# Refining a helical minibinder against a MaoC-like protein

The target is a bacterial MaoC-like domain-containing protein. Its binding site combines a largely hydrophobic helical surface, an adjoining strand and several loops, and the binder is a 63-residue miniprotein with three helices. All structures and binding outcomes here are computed predictions, not measurements.

Target sequence: MQTPPNSWLPLEEFRITPEGRWETRGRFGSHSEWFSGHFDECPLVPGVALLSLAVETVIRQALGTERILKISGFSRVRFKHLVFPDEELVISVAAMTQDPKAELDFYLTCHGEPVVQGLLKVTEEICF

Starting binder: QNYYEKAIKILRRKLRKLFRRLAEKAKSPEEKEMLERAKEISRLLIKSFEEEGAEAEELKMAV

A model of the two together, with the target as the first chain:
Amino acid sequence: MQTPPNSWLPLEEFRITPEGRWETRGRFGSHSEWFSGHFDECPLVPGVALLSLAVETVIRQALGTERILKISGFSRVRFKHLVFPDEELVISVAAMTQDPKAELDFYLTCHGEPVVQGLLKVTEEICF
Amino acid sequence: QNYYEKAIKILRRKLRKLFRRLAEKAKSPEEKEMLERAKEISRLLIKSFEEEGAEAEELKMAV
């Protein structure tokens, strides 16, 4: 039996910090499909996989609301550290506001050190 | 300039290879939806690099 679907976006412990940020934890196991089980050099978590965790953390802010949030872009993305399989990641994203367009700062840390940071451009879809 | 454009081209090629491999592994509708989202994320990231510029290391680490 294959692993559950959330093994591609392995997020847990979703919470709001005292500072009002949305925080979750993630970890890409060594058998993750992101590594494809190949013979290449040392397997590394792709930057786009790391960004997928940040995007999911934003999208989850709208759960239980009537809002539908979409990612419309990135800016000032900086990758500061390589991430290896099985390393614990903390994802922190600014809270979405009532403005239908926002730029939300985000960062991911590993062992307390930043590994990627930047701004997520977020827009609210209008549903009728 | 020409060097930067080549680096973006390499990044696109590596991402296309990555997503091709993932597409062969995606089985459930949820996995396929997550793959499509990851493809969109990569497109938006490349767009931001093209608009703002990026260091060579940023381009390498995106994959």

Each round makes several substitutions in the parent sequence, meaning the best design so far, so the role of any single substitution can only be inferred.

## Helix 1 and the target's tryptophans

Round 1 makes L22Y and E31P. This variant should bind the target far less tightly than the parent sequence. In helix 1, the binder's Leu22 nestles against target Trp8, Glu33 and Trp34. Tyrosine adds a hydrogen bond to the Trp34 backbone but leaves Glu33, while binder Leu15, Leu18 and Ala26 all lose contacts, suggesting that the larger ring displaces the helix. Binder Pro31 reaches target Trp8, though proline may also strain helix 2.

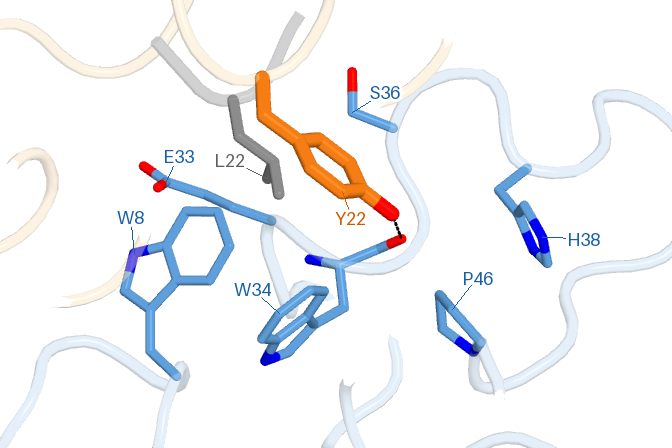
L22Y near target Trp8, Glu33 and Trp34, with the old side chain in gray, the new one in orange and target residues in blue. Here and below, any dashes link polar atoms that lie close in one sampled model; the description keeps to bonds found in a majority of the models.

Round 2 combines N2P, L15E and E31G. Against the parent sequence, the predicted outcome is a loss. Binder positions 2 and 31 have little or no target contact before or after. Binder Leu15, however, rests on target Val48, and glutamate gives up that contact, probably because a charged group is a poor partner for valine.

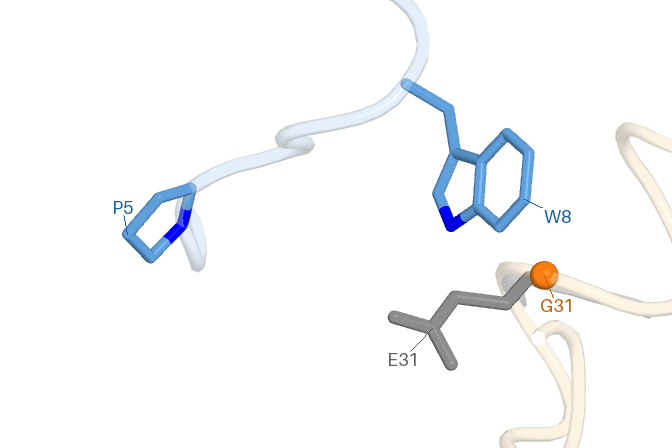
E31G beside target Pro5 and Trp8.

In round 3, with L18N and R21E, the modelled interaction is weakened. Binder Leu18 lies against target Trp34 and Pro46, and binder Arg21 against target Ser36. Both replacements only graze the target. Asparagine likely offers too little nonpolar surface for those rings, and glutamate lacks arginine's reach.

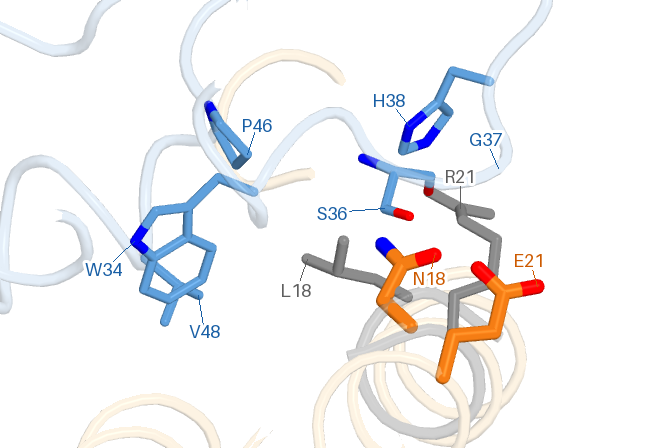
L18N and R21E with target Trp34, Ser36, Gly37, His38 and Pro46.

Round 4 brings L18I, E31I and M61Y, and the variant should bind less tightly than the parent sequence. Binder Ile18 keeps target Trp34 but loses Pro46, while binder Ile31 settles against target Trp8. In helix 3, Tyr61 retains methionine's packing with target Phe79, His81 and Leu82 but loses the backbone hydrogen bond to Gly47. Shape appears to matter as well as hydrophobicity.

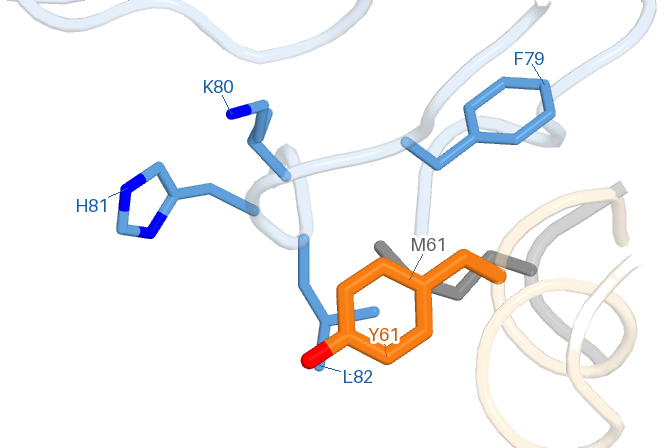
M61Y beside target Phe79, Lys80, His81 and Leu82.

Round 5 pairs M34I with E58Q. Relative to the parent sequence, the predicted outcome is a gain. In helix 2, Met34 meets target Leu9, whereas isoleucine meets both Leu9 and Trp8. In helix 3, Gln58 keeps glutamate's contact with target Arg78 and its hydrogen bond to the Phe79 backbone, and now also packs against Phe79. Either closer fit could be responsible, and both substitutions are carried forward.

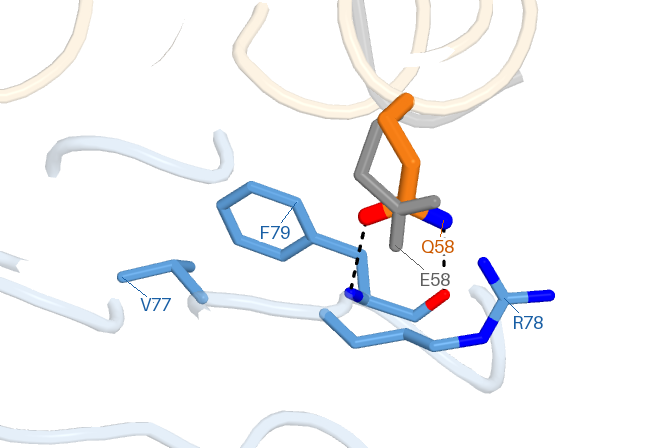
E58Q alongside target Val77, Arg78 and Phe79.

In round 6, with Y4L, K14R and K25V, the computed interaction is strengthened. Binder positions 4 and 14 make no lasting target contact in either form, and Val25 leans on target Glu33 as lysine did. Binder Met61 recovers a contact with target Leu82 that lapsed in round 5, but the contacts do not clearly explain the gain. All three substitutions join the parent sequence.

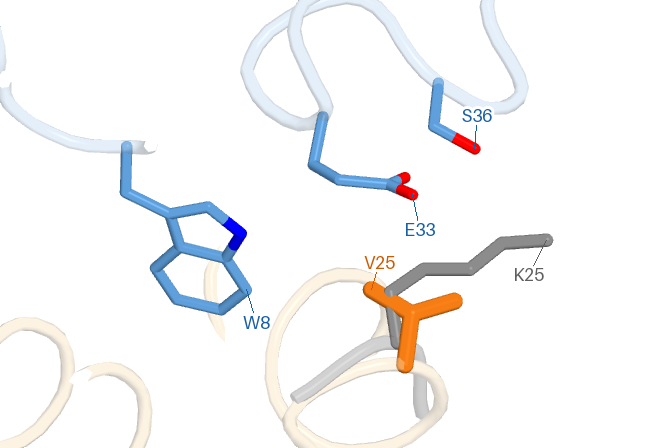
K25V with target Trp8, Glu33 and Ser36.

## The start of helix 2

Round 7 introduces E30R and E31D. The variant should bind about as well as the parent sequence, which is retained. Binder Glu30 has no stable partner, while arginine forms a salt bridge with target Glu56 but also approaches target Arg60, so attraction and repulsion may cancel. Binder Asp31 stays against target Trp8 and adds a hydrogen bond to Asn6, without evident benefit.

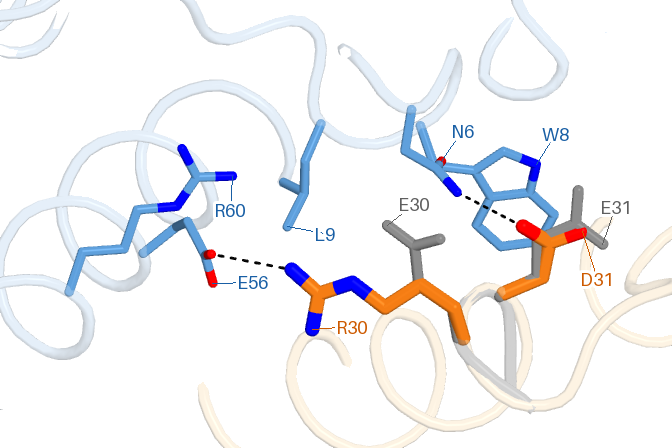
E30R and E31D near target Asn6, Trp8, Glu56 and Arg60.

Round 8 makes Y3R, E30R and S42G. The predicted outcome is a wash, and the parent sequence stays. Binder Arg30 again meets both an opposite and a like charge. Binder position 3 remains off the interface, and position 42 only brushes target Val48 as either serine or glycine.

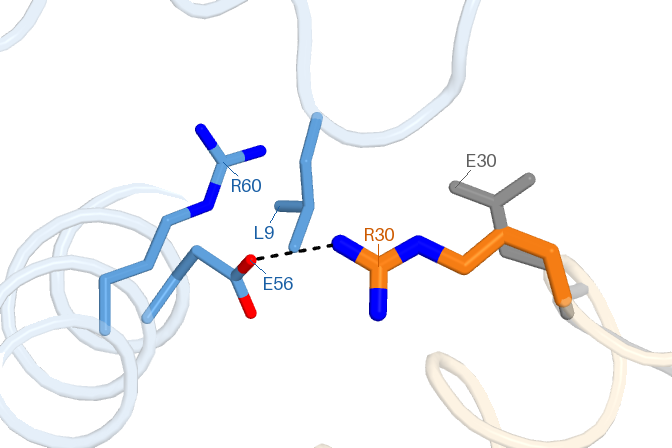
E30R with target Leu9, Glu56 and Arg60.

## The central hydrophobic surface and its borders

In round 9, with L18Y, L45M and S48R, the modelled interaction is weakened. Binder Tyr18 and Arg48 add hydrogen bonds to the backbones of target Trp34 and Val77, respectively. However, binder Leu45 fits against target Leu51, Val77 and Phe79, and methionine misses Val77. Binder Leu15 also leaves target Val48, and binder Met61 loses its backbone bond. The new side chains may gain local contacts at the expense of overall seating.

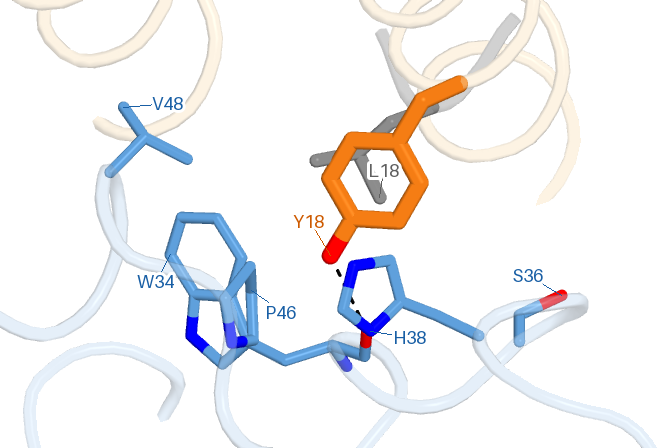
L18Y among target Trp34, His38 and Pro46.

Round 10 tests I34M, I46L and S48A, a variant that should bind less tightly than the parent sequence. Returning binder position 34 to methionine removes its contact with target Trp8, consistent with isoleucine having helped in round 5. Binder Ala48 touches target Phe74 as serine did, and position 46 stays clear of the target, although neither change can be ruled out.

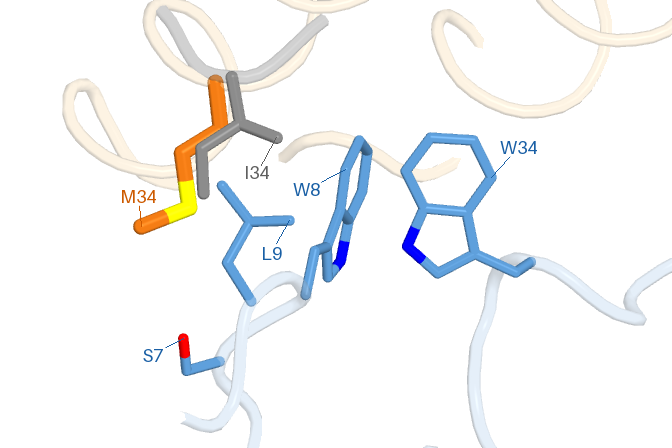
I34M near target Trp8, Leu9 and Trp34.

Round 11 combines I34Y, E52Y and V63L. Compared with the parent sequence, the computed outcome is a loss. Binder Tyr34 still reaches target Trp8 and Leu9, and the terminal Leu63 only skims the surface. Binder Tyr52 trades glutamate's hydrogen bond to the target's Arg76 backbone for one to Lys121. Binder Met61 loses its bond to target Gly47, so the added bulk may shift the binder.

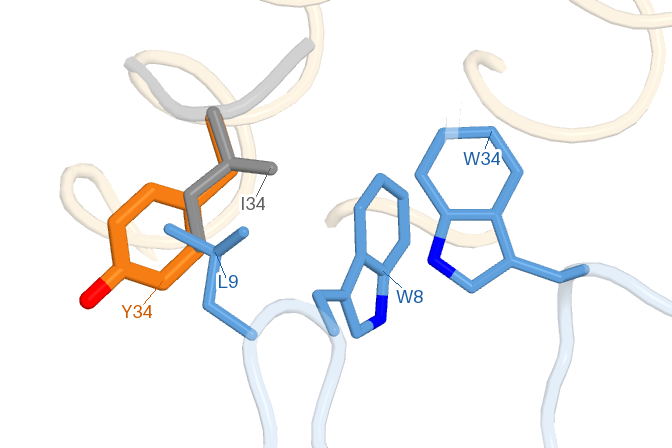
I34Y beside target Trp8, Leu9 and Trp34.

In round 12, with I41V, Q58E and L59Y, the predicted interaction is weakened. Midway along helix 2, Ile41 sits against target Leu51, Ser52, Val55 and Phe74, and the shorter valine loses Ser52. Binder Glu58 keeps its hydrogen bond but gives up glutamine's packing against target Phe79, while binder Tyr59 finds no partner. Either loss of packing could contribute.

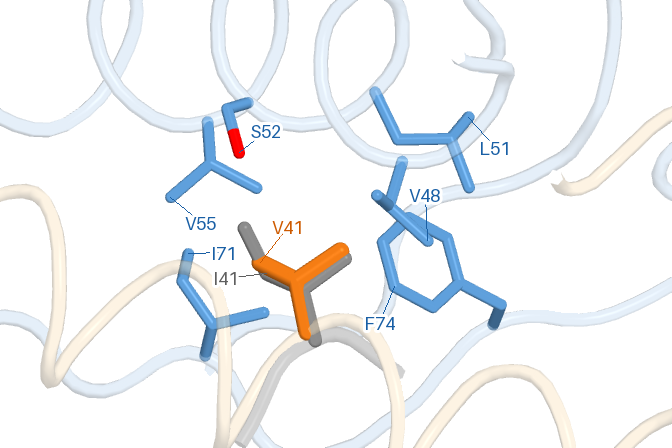
I41V among target Leu51, Ser52, Val55 and Phe74.

Round 13 makes L45K and M61L. This variant should bind less tightly than the parent sequence. Binder Lys45 loses target Val77 and brings a charge into hydrophobic surroundings, where shedding water is probably costly. Binder Leu61 loses target His81, and neither it nor binder Ala62 keeps a backbone hydrogen bond to target Gly47.

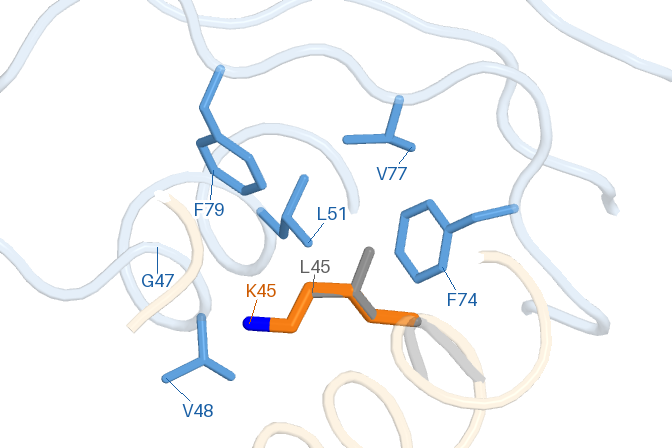
L45K with target Leu51, Phe74, Val77 and Phe79.

Round 14 brings E31M, E40L and L45F. The expected outcome, against the parent sequence, is a loss. Binder positions 31 and 40 keep much the same contacts. Binder Phe45 holds target Leu51 but exchanges Val77 and Phe79 for Phe74, and the backbone bond of binder Met61 disappears. An aromatic ring seems to fit this space less well than leucine.

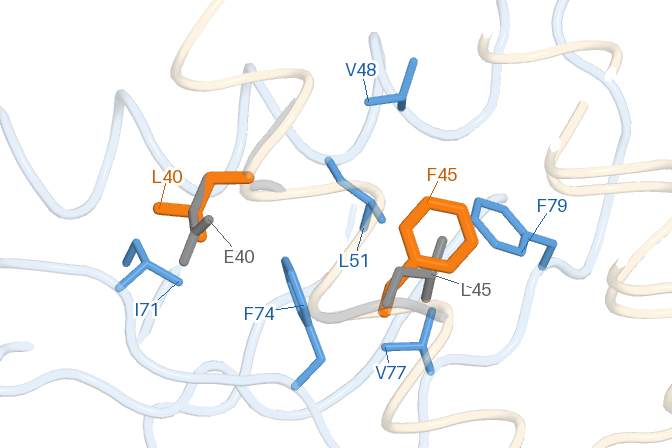
L45F and E40L near target Leu51, Ile71, Phe74, Val77 and Phe79.

In round 15, with E40L, I41V and E52S, the modelled interaction is roughly preserved, and the parent sequence is kept. Binder Leu40 only grazes target Ile71. Binder Val41 loses target Ser52 and Val55, and serine at binder position 52 lets go of target Ser75 and Arg76. New hydrogen bonds from binder Glu30 and Glu31 to target Ser7 and Trp8 may compensate. Valine is thus tolerable in this setting, which cautions against blaming it alone for round 12.

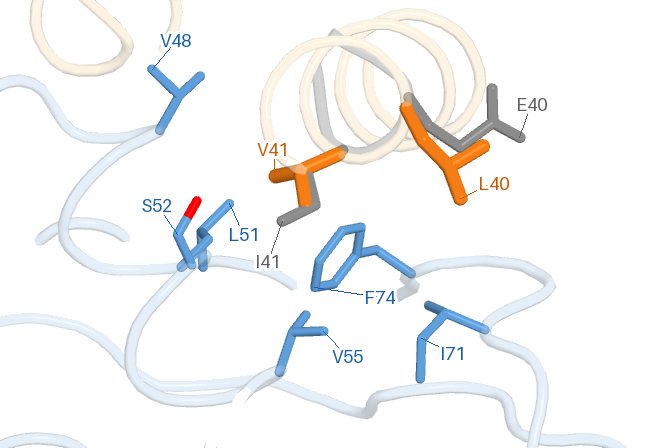
I41V and E40L with target Leu51, Val55, Ile71 and Phe74.

## Polar contacts and helix 3

Round 16 pairs E31G with R37E, and the variant should bind less tightly than the parent sequence. In helix 2, Arg37 lies across target Val55 and Ile59 and forms a salt bridge with Glu56. Glutamate loses all of these, plausibly because that acidic neighbor repels it. Binder Gly31, lacking a side chain, also keeps little contact with target Trp8.

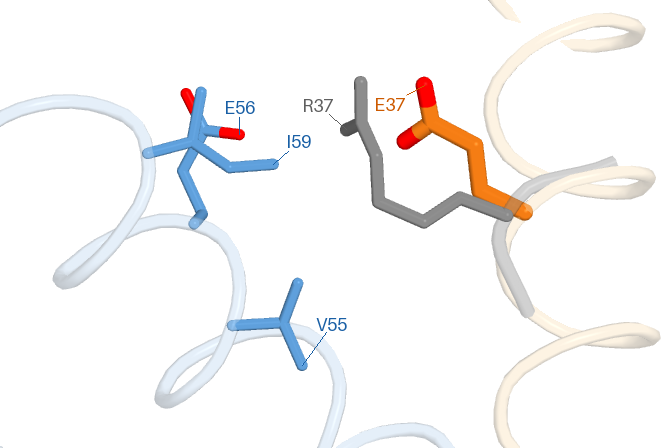
R37E beside target Val55, Glu56 and Ile59.

Round 17 introduces R21Q, I34K and L35K. With the parent sequence as reference, the predicted outcome is a large loss. The parent's Arg21 rests on target Ser36 and Gly37 and hydrogen-bonds to the Ser36 backbone, whereas glutamine hardly reaches that loop. Binder Lys34 loses target Trp8, although binder Lys35 now meets it. Replacing adjacent hydrophobic residues with charges may spoil both this patch and the binder's own packing.

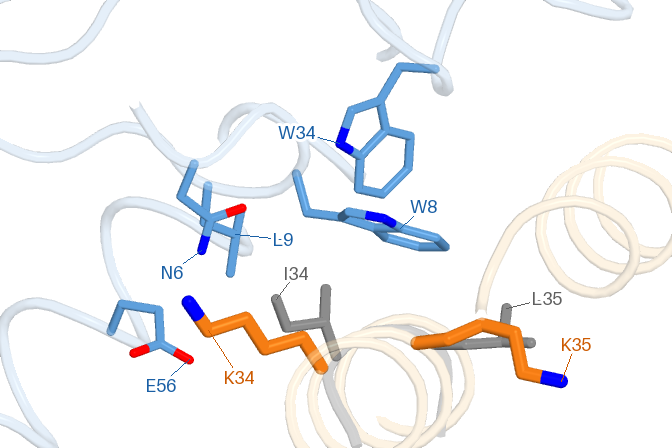
I34K and L35K near target Trp8, Leu9 and Trp34.

In round 18, with A56E and E57R, the computed interaction is essentially preserved, and neither substitution is adopted. Both helix 3 positions lack a regular target partner in the parent sequence. Binder Glu56 remains free, while binder Arg57 hydrogen-bonds to the backbone of target Lys80. Such a peripheral bond may add little because water competes for it.

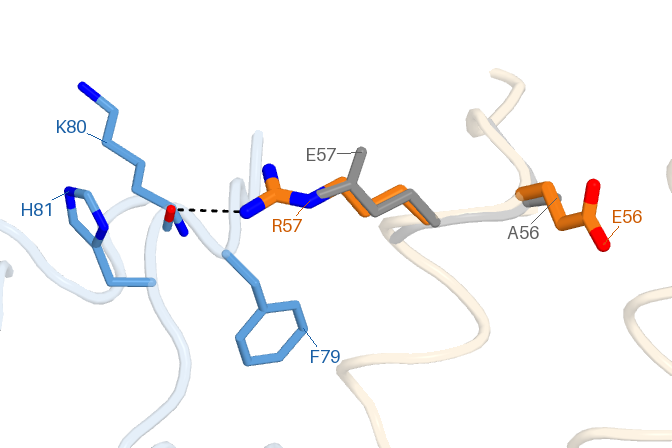
A56E and E57R with target Phe79, Lys80 and His81.

Round 19 combines V25W, I41V and M61T. The variant should bind less tightly than the parent sequence. Binder Trp25 finds no partner beyond target Glu33, and binder Val41 again loses target Ser52. Binder Thr61 keeps the backbone bond to target Gly47 and the contact with Phe79, but falls short of His81 and Leu82. This suggests that methionine's reach matters alongside its backbone.

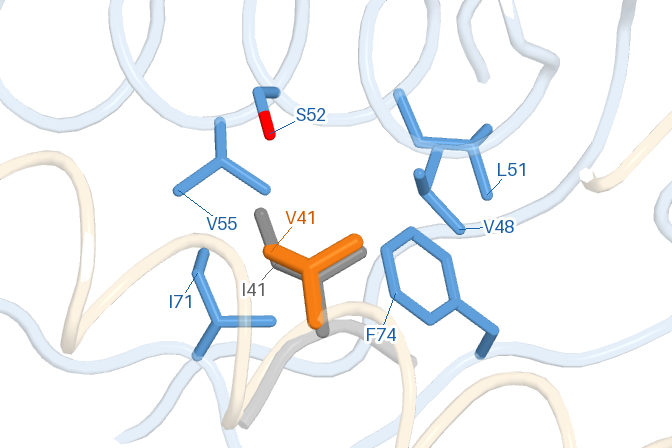
I41V with target Val48, Leu51, Ser52, Val55 and Phe74.

## The whole interface

The best design is the round 6 variant, carrying Y4L, K14R, K25V, M34I and E58Q. It is predicted to bind more tightly than the starting binder, and its interface is modelled with confidence.

Final binder: QNYLEKAIKILRRRLRKLFRRLAEVAKSPEEKEILERAKEISRLLIKSFEEEGAEAEQLKMAV

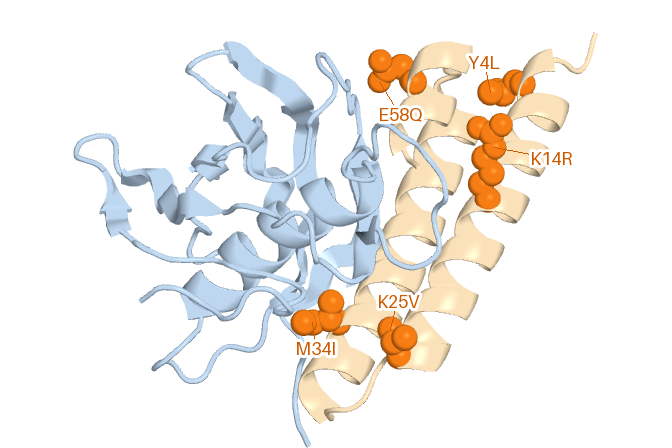
The final complex, with the target in pale blue, the binder in pale orange and side chains that differ from the start as orange spheres.

The predictions favor medium-sized aliphatic side chains on this target's hydrophobic surfaces. Binder Leu15, Leu18 and Leu22 cover the region around target Val48, Pro46 and Trp34, and binder Ile34 spans target Trp8 and Leu9. Binder Ile41, Leu44 and Leu45 cover the center, around target Leu51, Phe74 and Phe79.

Around that core, they favor arginine at binder position 21 to reach the target's Ser36 loop, and at position 37 to pair with target Glu56. In helix 3, they favor glutamine at 58 against target Phe79 and a long, flexible methionine at 61, with its backbone bonded to target Gly47. Every variant that loses this bond is predicted to bind less tightly.

The changes to avoid, judging from these combined substitutions, are polar or charged residues at binder positions 15, 18, 34 and 45, aromatic rings at 18, 22, 34, 45 and 61, and an acidic residue at 37. Extra salt bridges and hydrogen bonds at the rim bring no clear predicted benefit, so the predictions favor keeping the close hydrophobic fit and the existing backbone bonds intact.